User: Here are a target, a half a barrel domain-containing protein from Bordetella ansorpii, and a 64-residue minibinder. How does the starting design sit?

Target: MTEFDHIVAKVLDAANGGWGVQSTGEKLMAALVLSRHDWLDSMGYTIPQALDRVGASWVALVSMAAATVAEHERLATEAKTLARTYALLTADPSGGELDAAASLVAYNNVPGYRDATITVDLQPVGSQRRFRCRLQINAADSNELAVHLVATHRLAWLPGRRPSDAKENEQLPEWISL

Starting binder: GSYSLKDGSLTIIFEDPEVADDPELAIIYLRGILRFFIDYGFPPKDIEKVLRILRKVIEEKENS

Folding the sequences together gives this model.
Amino acid sequence: MTEFDHIVAKVLDAANGGWGVQSTGEKLMAALVLSRHDWLDSMGYTIPQALDRVGASWVALVSMAAATVAEHERLATEAKTLARTYALLTADPSGGELDAAASLVAYNNVPGYRDATITVDLQPVGSQRRFRCRLQINAADSNELAVHLVATHRLAWLPGRRPSDAKENEQLPEWISL
Amino acid sequence: GSYSLKDGSLTIIFEDPEVADDPELAIIYLRGILRFFIDYGFPPKDIEKVLRILRKVIEEKENS
């Protein structure tokens, strides 16, 4: 992970409630990248003082970090809007009496194959019966999906299979059995 | 039993035929898959694929 990627991750964490536990340099950098003048004021820093404290190498990264963080925020807002739209479209008083919980069983992506496969178990609320389904998603999107799932920490690895670009020593979550 | 988008971008295969043969059950389980995509933070383009299948099943139910 590059220094730039580390900075972006820290700024995103700060934007989501993690600002107060960061180092002084990280707090100031996040305030500069997010344009949070109130954060600078709370620390007793002017903008020139903050620039001096974070140093030239980090100052050179502010513009790119801001653009990257803004794109992440735009995508997050779009996802929330889309999720609300889907919830409204699926809200049906006659069809809402039964829900099914989905749980991830496996993710399988074989390089060169047309599709990646997500295996999910579906369990109706109040039932012990589970129904298995497989979701086949076009392989052209499969590397981006694998990276997304790893980045969100919701799905690290499929049992017995890793994405082709995964590092050999990458740590698996405890719930994945070797 | 399966539901596919015409462009092949998503296919959902239910292993139990009773789900695939009953649009009311298929709708319930497609809602569960939609929630799974939303909860796992799938990109909006992939969430929309599930929604297109769900709409197709609802339309087929209404025409029967």

Model: All structures and binding effects here are computed, not measured. Binder positions run to 64, and every higher number I mention is the target's.

The binder's second strand extends the target's sheet, with T11, I13 and E15 forming backbone hydrogen bonds to Q136, R134 and R132. Its first helix lays Y29, I33, F36 and F37 against the sheet's hydrophobic face. F42, in the following loop, meets I118, L145 and L149, while K45 and K49 on the second helix form salt bridges to D141.

Each variant is compared with the template, the leading design at that point.

User: What do I13D, E15R and F42L do?

Model: Predicted binding is about level, so the template stays. D13 keeps its backbone bond but loses side-chain contact with R134 and Q136. R15 replaces a salt bridge to R134 with like-charge proximity. L42 retains L145 and L149, trading I118 for H148, so leucine seems a workable hydrophobic substitute.

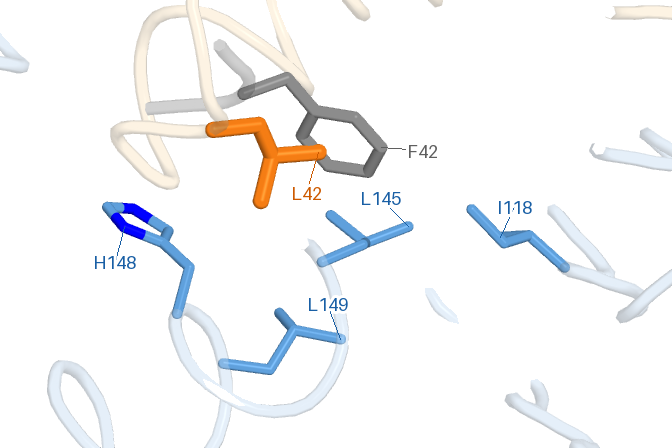
F42L beside target I118, L145, H148 and L149, with the old side chain gray, the new one orange and target residues blue. Dashes in these pictures mark polar contacts in a single prediction; only those that persist from model to model count as bonds in the text.

User: And I28N with D46N?

Model: The score hardly moves, and neither is kept. N28 holds L98 but lets go of D99. N46 removes a negative charge near D141, with no net benefit evident.

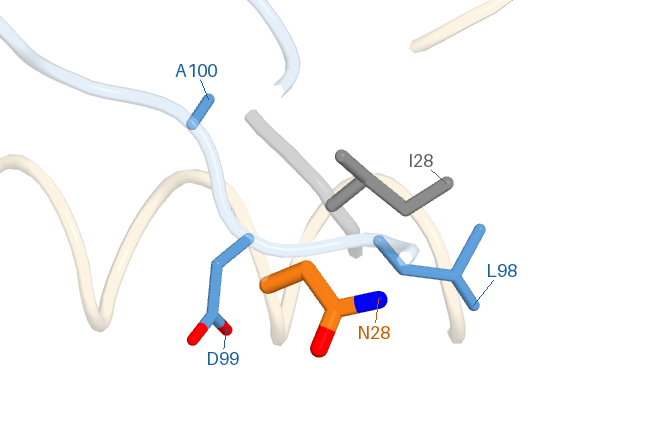
I28N with target L98, D99 and A100.

User: How about L10E and K45S?

Model: They are predicted to diminish binding greatly, leaving no reliable pose. L10 only grazed L135, Q136 and I137, while K45 bridged to D141 and E144. Adding an acid and removing a base near those carboxylates could both hurt.

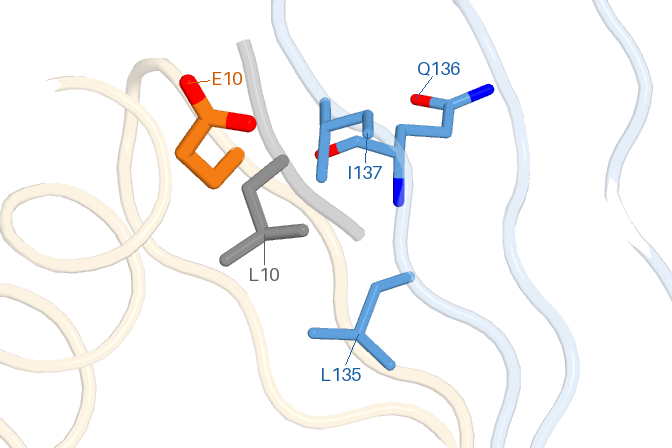
L10E with target L135, Q136 and I137.

User: What of E15A, F42H and P43T?

Model: This variant is far inferior by the score, and its placement is uncertain. Alanine cannot keep E15's salt bridge, histidine brings polarity to F42's greasy site, and threonine may loosen the loop. Their separate effects are unknown.

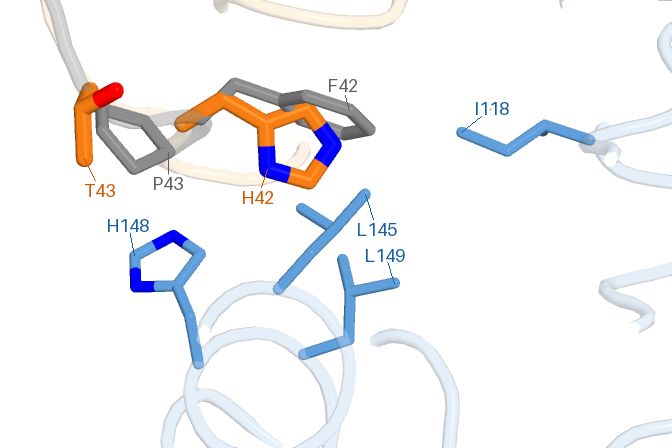
F42H and P43T, laid onto the earlier design's pose, with target I118, L145, H148 and L149.

User: Next, I13W, P44N and K45R?

Model: Predicted binding is essentially unchanged, so the template stands. W13 reproduces isoleucine's contacts with R134 and Q136, and R45 preserves both salt bridges. N44 keeps L82 but loses E78.

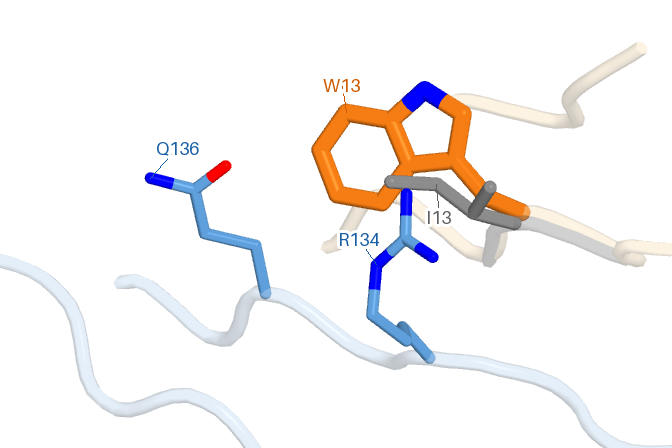
I13W with target R134 and Q136.

User: What happens with L10N, I33W and F42L?

Model: They are expected to diminish binding sharply, and no dependable pose emerges. I33 nestled against L122, C133 and L135, where tryptophan may be too large. Since F42L was tolerated earlier, suspicion falls on that crowding or on the polar N10.

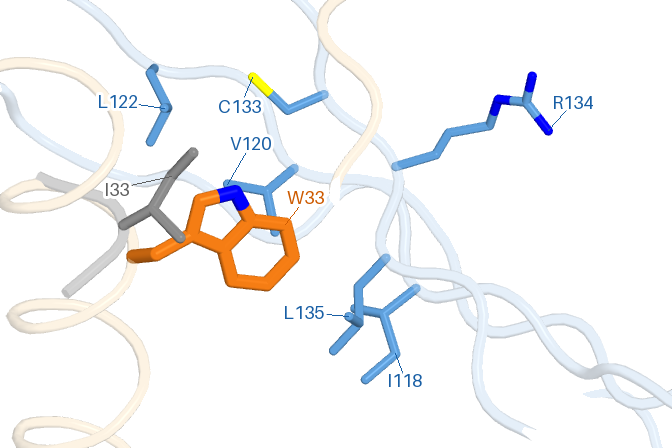
I33W with target I118, V120, L122, C133, R134 and L135.

User: And S9A with F14T?

Model: The pair is inferior by the score. A9 gains a backbone bond to N138, but T14 only brushes C133, which phenylalanine rested against. Neighboring E15 loses its hold on R132 and R134, suggesting that the ring helps seat this end of the strand.

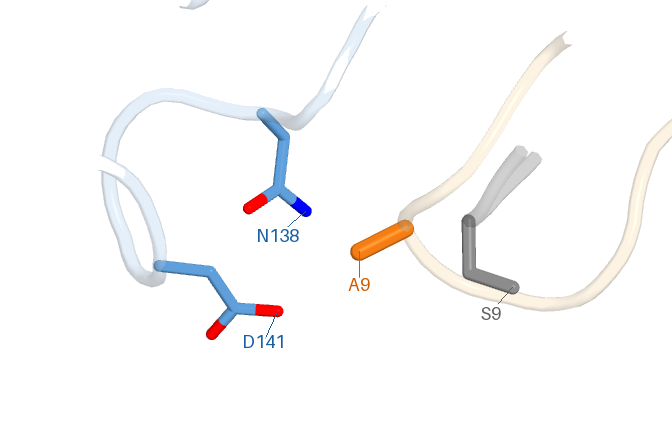
S9A with target N138 and D141.

User: How do L10R, Y29H and R35Q fare?

Model: They are predicted to diminish binding. R10 gains a salt bridge to D141, but K45 loses its own. The smaller H29 keeps L122 and F131 while giving up A100 and P124, and Q35 forfeits the bridge to D99. The losses apparently outweigh the gain.

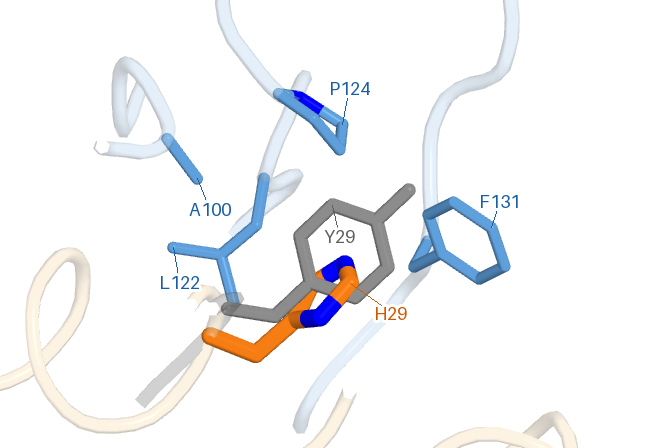
Y29H with target A100, L122, P124 and F131.

User: What about I28F and L51M?

Model: The score is much the same, and neither carries forward. F28 adds A100 and P124 to its contacts, and M51 spreads from Y86 to L82, T85 and L89. Meanwhile F36 loses I118 and I47 loses L82, which may offset the extra contact.

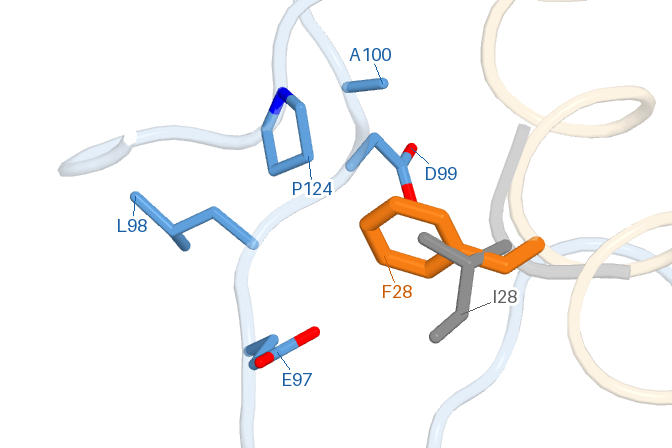
I28F with target E97, L98, D99, A100 and P124.

User: And S9T, F42N and L51W?

Model: Together they are far inferior by the score, with no trustworthy pose. Asparagine is a poor chemical match for the hydrophobic site F42 filled, and W51 might crowd Y86. Neither explanation is tested alone.

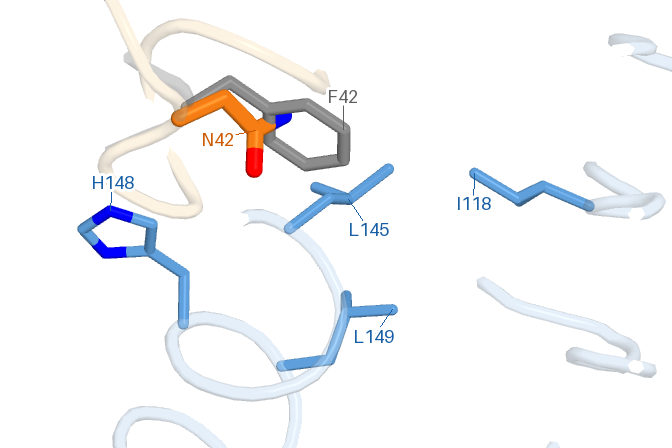
F42N with target I118, L145, H148 and L149.

User: What do L34K, F36Y and R55F change?

Model: Predicted binding holds roughly steady, as does the template. K34 exchanges contact with Y86 for a salt bridge to D92. Y36 hydrogen-bonds to H153 but leaves L104 and I118, and F55 reaches L88. These look like even trades overall.

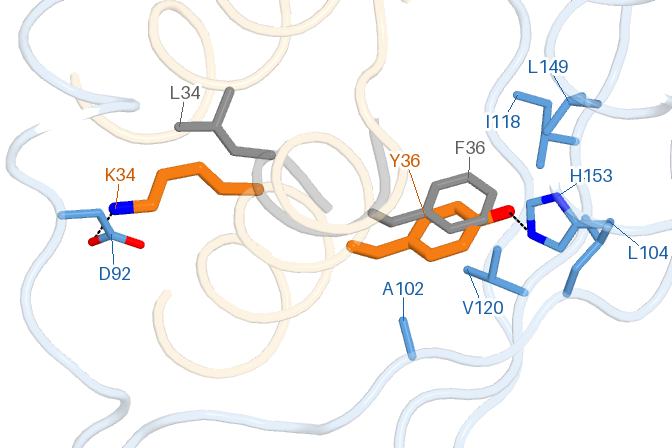
F36Y and L34K with target D92, A102, L104, I118, V120, L149 and H153.

User: How about I28A and L51A?

Model: They are predicted to boost binding, and this variant becomes the template. A28 keeps L98 without D99, and A51 no longer touches Y86. R31 gains a hydrogen bond to the L89 backbone. Smaller side chains may let the helices settle better, though the contacts alone don't explain the gain.

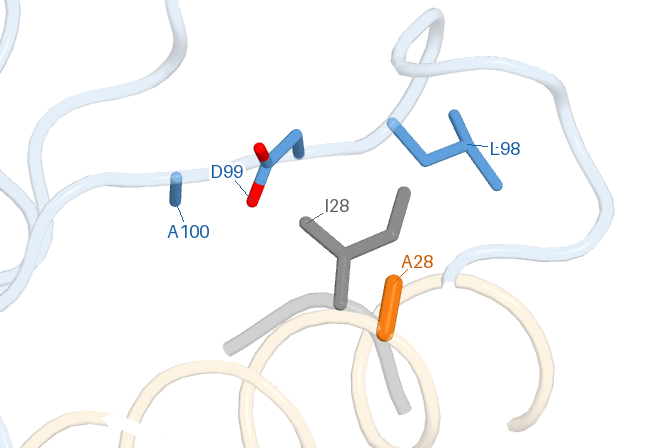
I28A with target L98, D99 and A100.

User: On that template, what about Y29A, P43L and L54R?

Model: The result is far inferior by the score. Y29 covered A100, L122 and P124, whereas alanine scarcely reaches L122. L43 shifts from L145 and H148 to E144, and R54 merely skims L89. Lost aromatic coverage is a plausible cause, consistent with the Y29H variant.

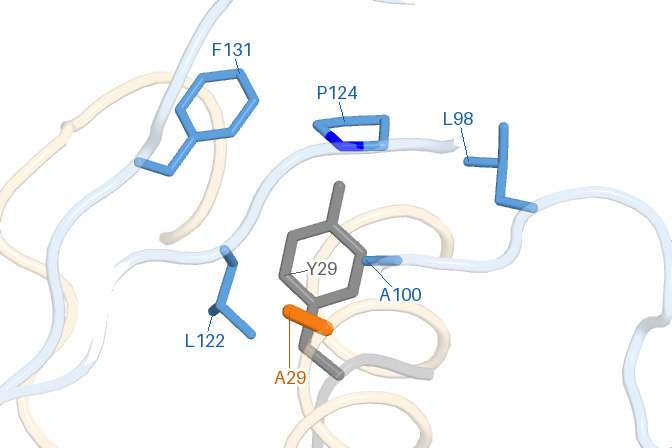
Y29A with target L98, A100, L122, P124 and F131.

User: And G8N with L10Y?

Model: These swaps are predicted to diminish binding substantially. Position 8 makes no lasting target contact either way, Y10 gains I137, and P44 loses E78. That hardly explains the drop, which might arise within the binder's own fold.

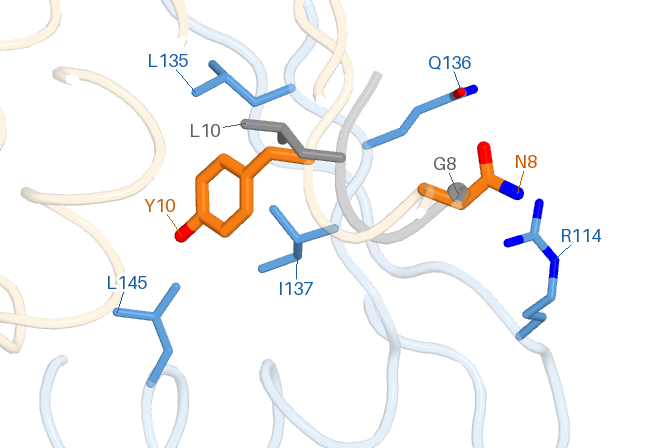
L10Y and G8N with target R114, L135, Q136, I137 and L145.

User: What follows from I38W and G41Y?

Model: The score barely shifts, so the template stays. W38 lies against L82, A83 and Y86, where isoleucine only grazed Y86. Y41 retains glycine's backbone bond to H148. Bulk seems to fit here without paying off.

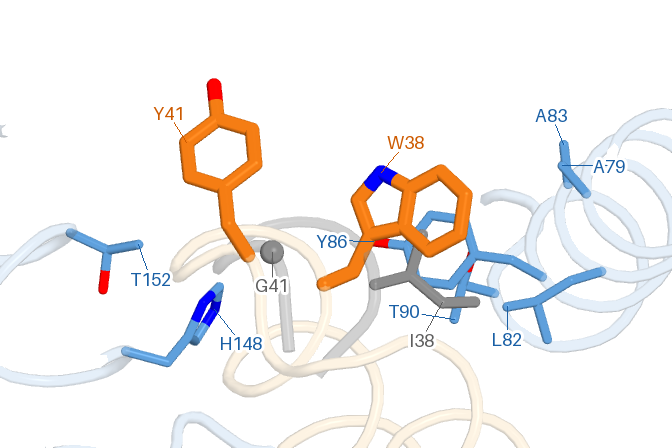
I38W and G41Y with target A79, L82, A83, Y86, T90, H148 and T152.

User: And E24D, Y40F and P44Q?

Model: This variant is superior by the score and becomes the template. F40 keeps L104 and H153, trades L149 for W175, and gains a backbone hydrogen bond to H153. D24 remains marginal near L98, and Q44 loses proline's contact with E78. Shedding the hydroxyl may suit this largely hydrophobic site, but no swap is isolated.

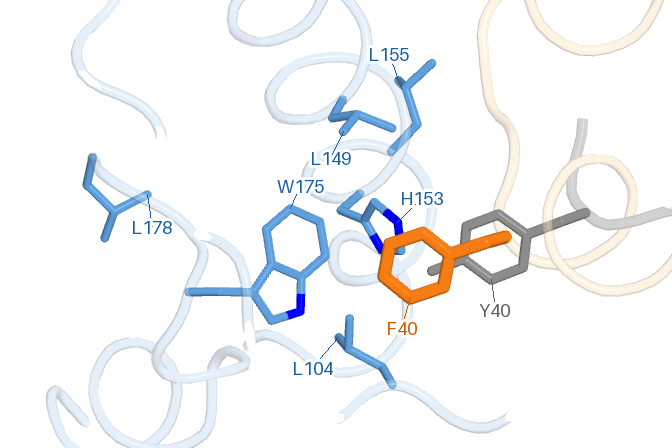
Y40F with target L104, L149, H153, L155, W175 and L178.

User: Which design comes out best overall?

Model: The one carrying E24D, I28A, Y40F, P44Q and L51A. It is far superior to the start by the score, with a confidently predicted interface.

Final binder: GSYSLKDGSLTIIFEDPEVADDPDLAIAYLRGILRFFIDFGFPQKDIEKVARILRKVIEEKENS

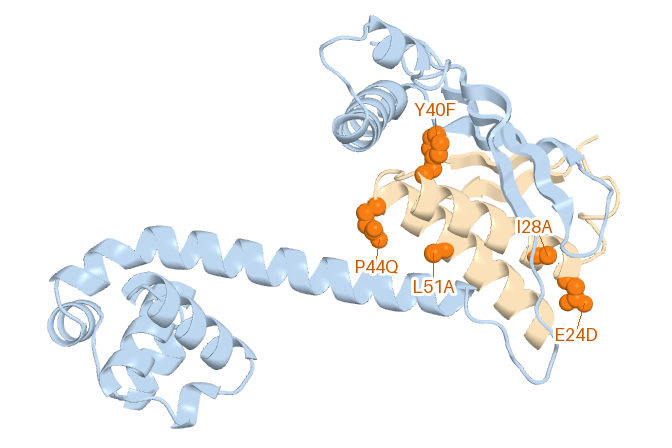
The final complex, with the target pale blue, the binder pale orange and side chains that differ from the start as orange spheres.

User: So what does this target want from a binder?

Model: The predictions favor a strand paired along target R132 to N138, with hydrophobic I12 and F14 and a permissive side chain at 13. Beside it, they favor a hydrophobic helix face: a large aromatic at 29, isoleucine at 33, and rings at 36, 37 and 40. Position 42 suits phenylalanine or leucine against L145 and L149. Positive side chains at 45 and 49 complement the acidic patch at D141 and E144, while R31 bonds to target backbone. Alanines at 28 and 51 are favored as a pair, and extra bulk there brings no predicted gain.

The predictions argue against polar residues at 42, shrinking 14 or 29, tryptophan at 33, and removing the charge at 45. Every variant replacing L10 also scores lower, despite its slight target contact. Because these swaps all come in groups, each warning about a single position remains an inference.